# Tuning a minibinder against cytidine deaminase

The starting design is an 84-residue minibinder with three helices at the surface of a cytidine deaminase from Alphaproteobacteria. Every structure and binding outcome here is computed, and none is measured.

Target: MSVDEAVKELVEAAQLAKGNAYAPYSRFAVGAAVRLTDGTIIGAANFENASYGLSLCAETVALAAANAQGRLGDVEAIAVVGGDTAPVTPCGRCRQILNEAEQVAARPIAIYCATRGDDSVVTYSVAELLPFAFGTKDLGCTSSRTSQE

Starting design: GTLSVEEGREILDRVELEVPATDLDYADFHLYHDADAAVDQYDLALSRGMSPEKIEAARERHYAAHEAFAARMNEKFGLDLSLN

The two are predicted to dock like this:
Amino acid sequence: MSVDEAVKELVEAAQLAKGNAYAPYSRFAVGAAVRLTDGTIIGAANFENASYGLSLCAETVALAAANAQGRLGDVEAIAVVGGDTAPVTPCGRCRQILNEAEQVAARPIAIYCATRGDDSVVTYSVAELLPFAFGTKDLGCTSSRTSQE
Amino acid sequence: GTLSVEEGREILDRVELEVPATDLDYADFHLYHDADAAVDQYDLALSRGMSPEKIEAARERHYAAHEAFAARMNEKFGLDLSLN
């Protein structure tokens, strides 16, 4: 399978998952899908709450579903589908969650953002969306100047 | 501009008390989540003594996210949230 076909397959899975959204407040559905290293795809959709801090983005639900199968360390790519004229990007919470998932997996996670039209896909890395991020590897760091010696 | 961790959380808490979820659109939820993540990251960067680069990046993200969220909430709902 070519890279373009693999990306298209993942975006289509995110588009299908968007149909499961619980978004009664914003009325805006977002779908996400993660691809695992063995080619498994897990789709999810946003899950809003009346208390905004409890709302879960589609990306978070997809990663949580991978983790529920013991596969968080196997995530290699995620697609996010939403918006009519421009694709939505991960919110700040999802960027931090993806950053930690990337450290757990010990590999970059490609982030594909598309509208429901999905003829064009915008690709990001976690580093582009959250530069100078901190995560699990920063806990316990004691010195930045001597760490390379 | 400056904004403490406590001040950032107070902005979020006040909006949640005054604005019901049914009045938010997705962009508002996105801005809320940006600010919520940014305050937690800034709090962690300070409490764990991260590198100066990571503390400053977290501080800048925290201020910018709360500035954007507060400006949007003020414009849309007539709140008088202020930063500094």

Binder helix 2 supplies most of the interface, running from target Phe28 past target Arg93 to target Leu139. Helix 1 and the following loop gather around target Tyr52, while helix 3 lies along target Leu130 to Asp138. Below, residues belong to the binder unless marked as the target's.

## 1. Tyr26→Phe and Lys54→Arg

Problem: Tyr26 rests against target Phe28, Val30 and Val88. Lys54 forms a salt bridge with target Asp138 and hydrogen-bonds to the backbone of target Ala133. Can we make both swaps without losing binding?

Solution: Yes, binding is predicted to hold steady. Both replacements keep those contacts, and Arg54 also meets target Phe132. The tyrosine hydroxyl looks dispensable. The starting design remains the running best, which only an improvement replaces.

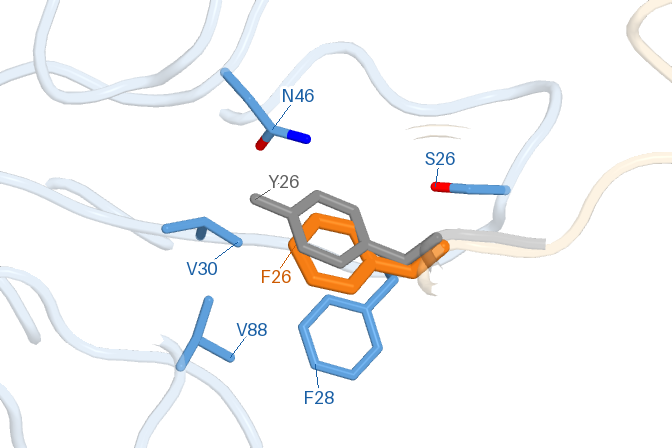
Tyr26→Phe, old side chain gray and new orange, beside target Phe28, Val30 and Val88 in blue. Throughout, dashed lines are the polar contacts of just the one model drawn; the discussion ignores those that don't recur across predictions.

## 2. Thr22→Leu and Arg61→Met

Problem: Loop residue Thr22 touches target Tyr25. Arg61, on helix 3, contacts target Leu130 and hydrogen-bonds to the backbone of target Pro131. How do these swaps change affinity?

Solution: Predicted affinity is about the same. Leu22 keeps its contact, while Met61 loses the hydrogen bond and only grazes target Leu130. That bond may matter little, or Leu22 may compensate.

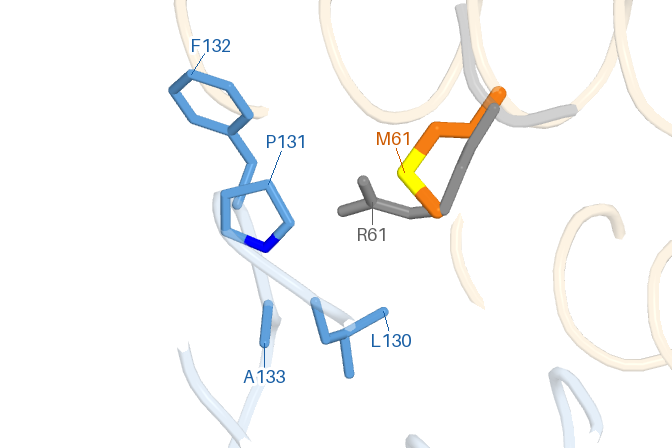
Arg61→Met beside target Leu130 and Pro131.

## 3. His30→Gln

Problem: His30, on helix 2, hydrogen-bonds to the backbone of target Thr89 and touches target Cys91. What does glutamine mean for target engagement?

Solution: Stronger engagement is predicted, and Gln30 joins the running best. It keeps both contacts, while the backbones of Val15 and Glu16 gain hydrogen bonds to target Tyr52. The more flexible side chain may let the binder settle better.

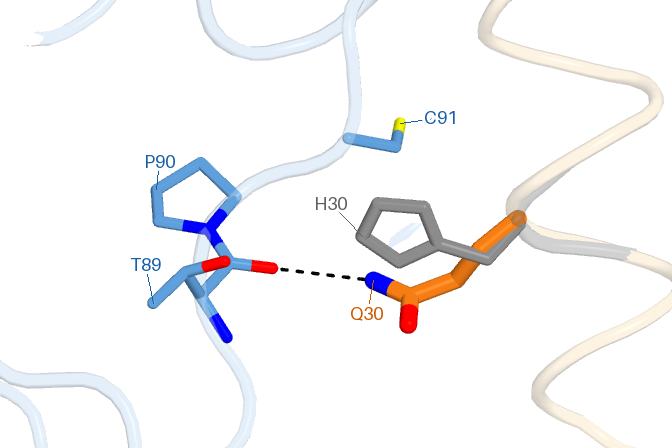
His30→Gln beside target Thr89, Pro90 and Cys91.

## 4. Pro20→Asp and Ala21→Met

Problem: In the loop, Pro20 brushes target Tyr52 and Ala21 nestles against target Tyr25 and Ala50. What is the binding outcome of swapping both?

Solution: A large predicted reduction. Met21 trades target Tyr25 for target Tyr52, and helix 1 loses hydrogen bonds to target Ser51 and Tyr52. Added bulk, lost proline rigidity or both may displace the loop.

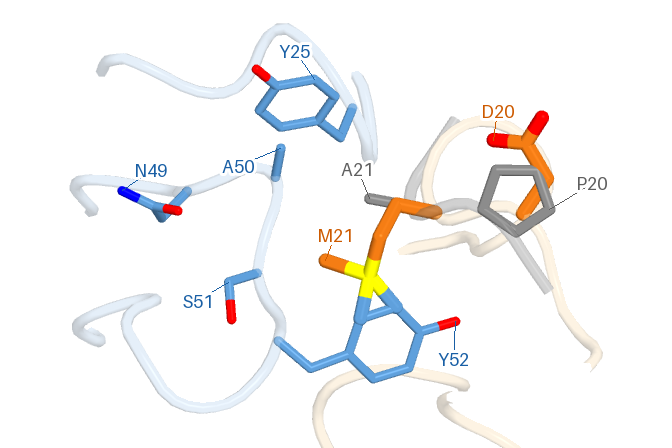
Pro20→Asp and Ala21→Met beside target Tyr25, Ala50 and Tyr52.

## 5. Lys54→Leu

Problem: Lys54, on helix 3, makes polar contacts with target Ala133 and Asp138. Does leucine compromise recognition?

Solution: No, modelled recognition is essentially unaffected. Leu54 gives up those bonds and leans on target Phe132 and Phe134, so hydrophobic contact seems to replace the charge pair.

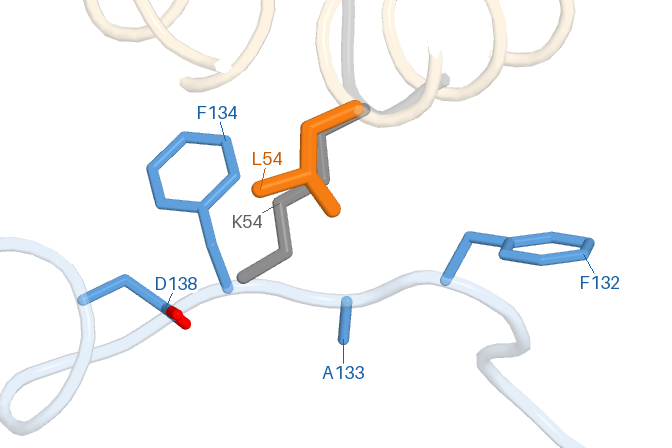
Lys54→Leu beside target Phe132, Phe134 and Asp138.

## 6. Ala37→Val and Met50→Val

Problem: Ala37, on helix 2, faces target Gly92 and Arg93, and loop residue Met50 meets target Phe134 and Asp138. Do two valines bind better?

Solution: No, predicted binding stays about the same. Both keep their partners, and Val37 also reaches target Gln96. These hydrophobic substitutions appear tolerable together.

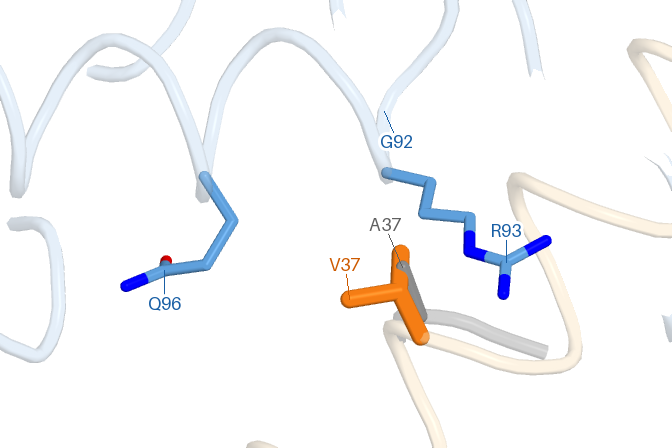
Ala37→Val beside target Gly92, Arg93 and Gln96.

## 7. Ala21→His and Arg48→Phe

Problem: Ala21 sits against target Tyr25 and Ala50, and Arg48, on helix 2, against target Leu139. Can we order this pair without worrying about binding?

Solution: No, predicted binding drops sharply. The binder cannot be placed reliably, leaving no contacts to read. Design 4 also enlarges Ala21, which suggests crowding, though Phe48 may contribute.

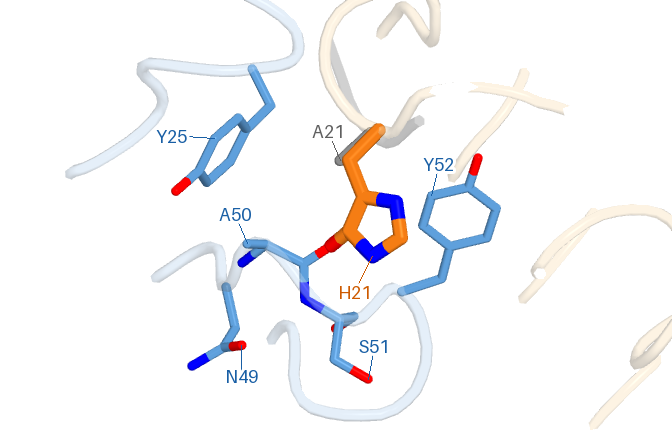
Ala21→His with target Tyr25, Ala50 and Tyr52.

## 8. Leu44→Thr and Lys54→Met

Problem: Leu44, on helix 2, touches target Phe134, while Lys54 bonds to target Ala133 and Asp138. How does affinity respond to these swaps?

Solution: It is expected to stay level. Thr44 still reaches target Phe134, and Met54 lies against target Phe134 and Asp138. Again, nonpolar contact may cover for the lost salt bridge.

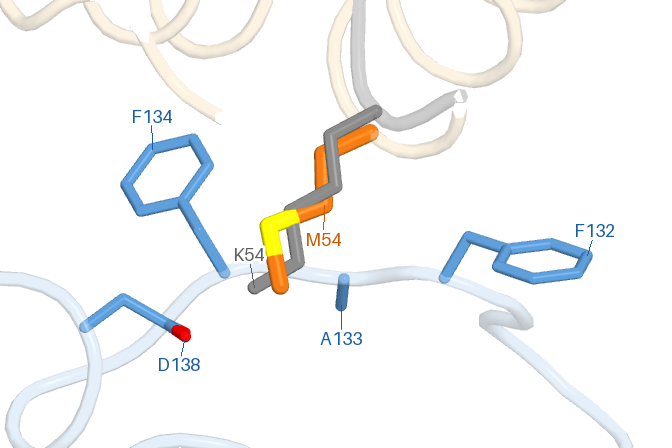
Lys54→Met beside target Ala133, Phe134 and Asp138.

## 9. Ala21→Leu and Tyr32→Ser

Problem: Ala21 contacts target Tyr25 and Ala50, and Tyr32, on helix 2, covers target Tyr52 and Gly53. What follows for engagement when both change?

Solution: Far weaker engagement is predicted, with no dependable bound arrangement. Bulk at position 21 is again suspect, but removing the Tyr32 ring could also be costly.

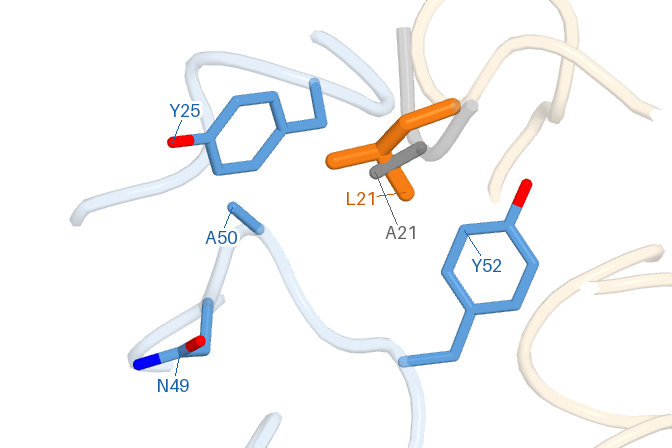
Ala21→Leu with target Tyr25, Ala50 and Tyr52.

## 10. Pro20→Leu and Leu44→Lys

Problem: Pro20 skims target Tyr52, and Leu44 rests on target Phe134. What is the outcome of these swaps?

Solution: No meaningful shift is predicted, although Glu16 loses hydrogen bonds. Leu20 stays peripheral, and Lys44 keeps the ring contact, presumably through its hydrocarbon stem. Proline looks replaceable, pointing further toward Met21 as the trouble in design 4.

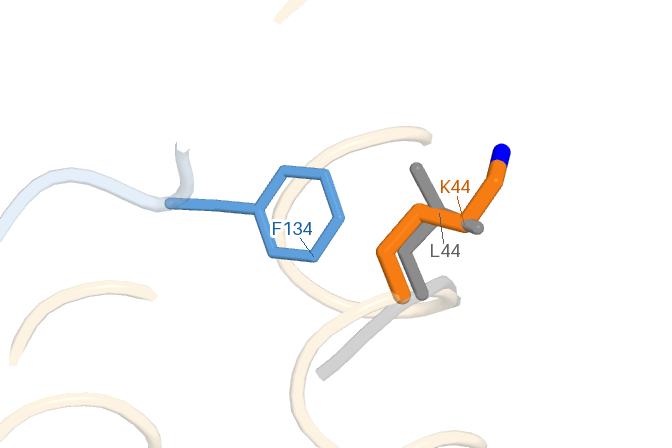
Leu44→Lys beside target Phe134.

## 11. Ala37→Ile

Problem: Ala37 lies against the helix holding target Gly92 and Arg93. Does isoleucine compromise recognition?

Solution: Yes, predicted recognition suffers. Ile37 touches the same residues, so contacts alone do not explain it. Perhaps the space between the helices admits valine but little more.

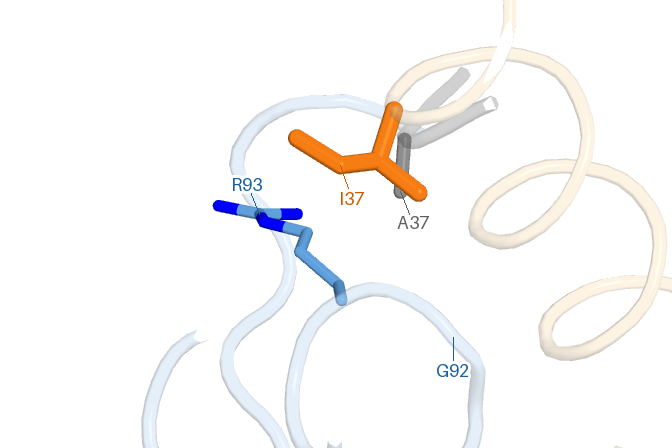
Ala37→Ile beside target Gly92 and Arg93.

## 12. Asp34→Thr and Met50→Leu

Problem: Asp34, on helix 2, hydrogen-bonds to the backbone of target Gly92, and Met50 touches target Phe134 and Asp138. Does this pair improve binding?

Solution: Yes, predicted binding rises, and both swaps enter the running best. Thr34 keeps the bond and adds close contact with target Gly92, while Leu50 retains methionine's partners. Threonine's methyl group may improve the fit, but either swap could be responsible.

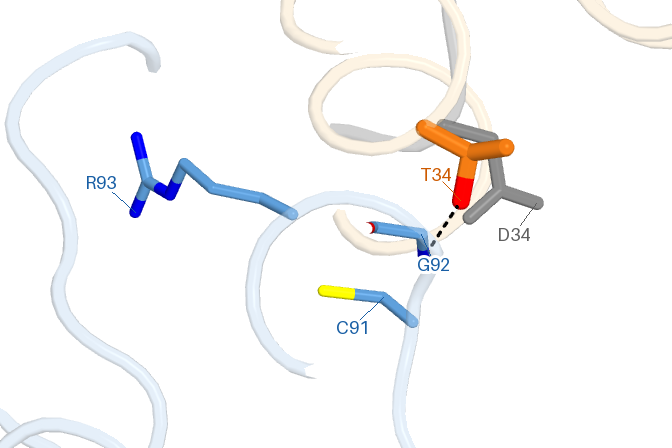
Asp34→Thr beside target Cys91, Gly92 and Arg93.

## 13. Phe29→Glu and Arg61→Lys

Problem: Phe29, on helix 2, sits among target Tyr25, Ser26, Tyr52 and Ser55. Arg61 bonds to the backbone of target Pro131 and Phe132. Can we make both swaps without losing binding?

Solution: No, binding is expected to drop. Glu29 puts a negative charge near target Glu48, and Lys61 loses the backbone bonds. Repulsion is the likelier cause, since design 2 tolerates losing Arg61.

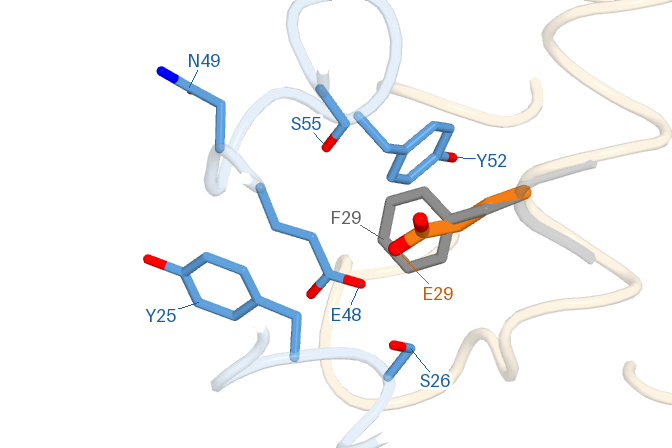
Phe29→Glu beside target Tyr25, Glu48, Tyr52 and Ser55.

## 14. Phe29→Gln and Ala57→Pro

Problem: Phe29 occupies that same pocket of target tyrosines and serines, while Ala57, on helix 3, touches target Phe132. How do these swaps change affinity?

Solution: They raise predicted affinity, and both join the running best. Gln29 touches target Tyr52 and hydrogen-bonds to target Ser55. Pro57 keeps its contact, and Gln41 and Ala45 now meet target Phe134. A neutral amide plausibly suits this partly polar pocket, though proline may share the credit.

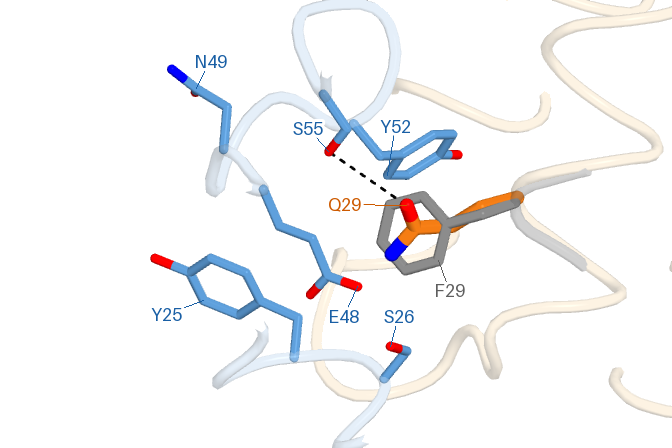
Phe29→Gln beside target Glu48, Tyr52 and Ser55.

## 15. Glu16→Leu and Lys54→Leu

Problem: Glu16, on helix 1, hydrogen-bonds to target Ser51 and, through its backbone, to target Tyr52. Lys54 pairs with target Asp138. What do two leucines mean for engagement?

Solution: Little change is predicted. The polar bonds go, but Leu16 rests on target Tyr52 and Leu54 on target Phe134 and Asp138. Hydrophobic contact may make up the difference.

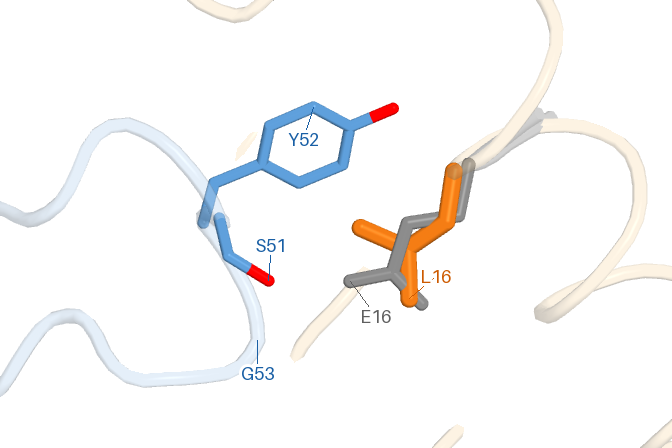
Glu16→Leu beside target Ser51 and Tyr52.

## 16. Glu16→Gln

Problem: Glu16 links helix 1 to target Ser51 and Tyr52. What is the binding outcome of using its neutral counterpart?

Solution: A predicted reduction. Gln16 still touches target Tyr52 but loses the hydrogen bonds, and distant contacts with target Phe134 and Leu139 slip. Leucine loses those bonds too, so glutamine may simply lack its hydrophobic compensation.

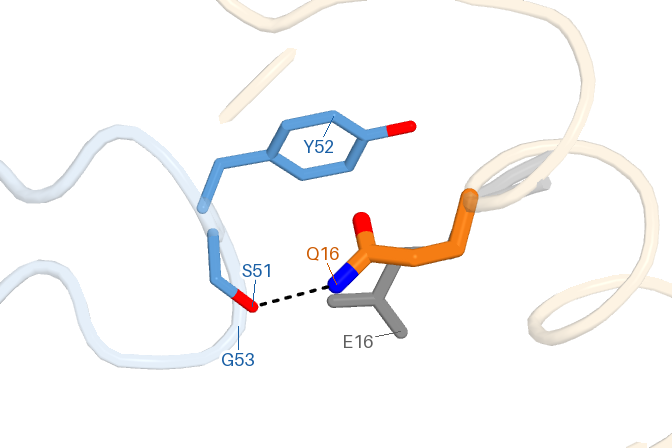
Glu16→Gln beside target Ser51 and Tyr52.

## 17. Gln29→Met and Pro57→Leu

Problem: Gln29 engages target Tyr52 and Ser55, and Pro57 meets target Phe132. Do these swaps compromise recognition?

Solution: Yes, modelled recognition falls steeply. Met29 lies against target Ser26 and Glu48 without the hydrogen bond. Leu57 keeps its partner, but other contacts with target Phe134 and Leu139 disappear. Losing the amide, proline's constraint or both could explain it.

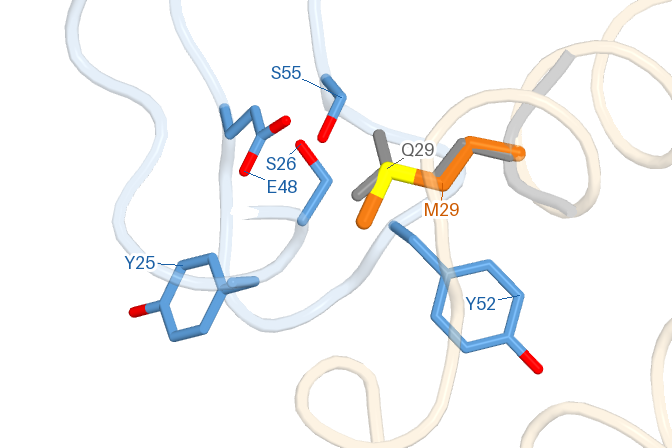
Gln29→Met beside target Ser26, Glu48 and Ser55.

## 18. Leu24→Val and Gln41→Phe

Problem: Loop residue Leu24 touches target Tyr52. Gln41, on helix 2, hydrogen-bonds to target Gln96 and contacts target Phe134. Does this pair bind better?

Solution: Yes, computed binding improves, and the running best takes both swaps. Val24 keeps its contact, Phe41 lies against target Gln96 and Phe134, and Gln29 gains a hydrogen bond to target Glu48. Aromatic contact may outweigh the lost bond to target Gln96 and some lost loop contacts with target Tyr52, but neither swap is tested alone.

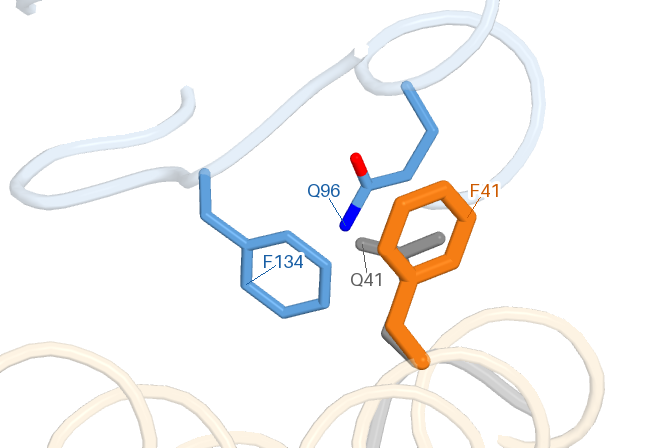
Gln41→Phe beside target Gln96 and Phe134.

## 19. Arg48→Lys and Lys54→Ile

Problem: Arg48 lies along target Leu139, and Lys54 pairs with target Asp138. Can we order these swaps without risking binding?

Solution: No, predicted binding falls. Lys48 scarcely reaches target Leu139, and Ile54 touches target Phe134 and Asp138 without a salt bridge. Other designs tolerate losing that bridge, so the weakened contact at 48 or isoleucine's branching within a helix seems more likely responsible.

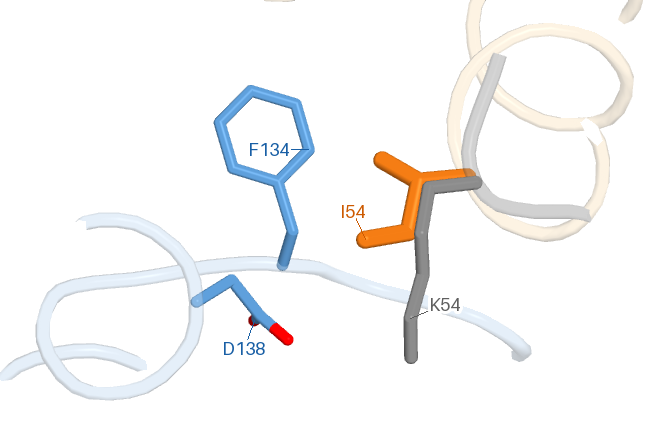
Lys54→Ile beside target Phe134 and Asp138.

## What this target wants

Design 18 is the overall best, predicted to bind far better than the start. It carries Leu24→Val, Phe29→Gln, His30→Gln, Asp34→Thr, Gln41→Phe, Met50→Leu and Ala57→Pro.

Final design: GTLSVEEGREILDRVELEVPATDVDYADQQLYHTADAAVDFYDLALSRGLSPEKIEPARERHYAAHEAFAARMNEKFGLDLSLN

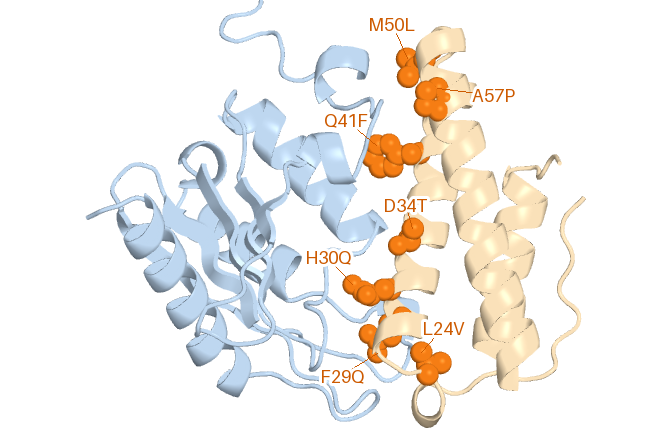
The final complex, with the target pale blue, the binder pale orange and side chains that differ from the start as orange spheres.

The predictions favor neutral hydrogen-bonding side chains early in helix 2: Gln29 by target Glu48, and Gln30 and Thr34 against the backbone of target Thr89 and Gly92. Only Gln30 shows its benefit in isolation. Farther along, they favor hydrophobic cover for target Phe132, Phe134 and Leu139, supplied by Phe41, Leu44, Ala45, Leu50, Pro57 and Arg48.

Glu16, Val24, Tyr32 and His33 hold the region around target Tyr52, although His33 is never varied. Position 54 is permissive, accepting lysine, arginine, leucine or methionine.

The predictions argue against isoleucine at 37 and glutamine at 16. On the evidence of paired swaps, they also favor keeping position 21 small, retaining Arg48, and avoiding glutamate or methionine at 29.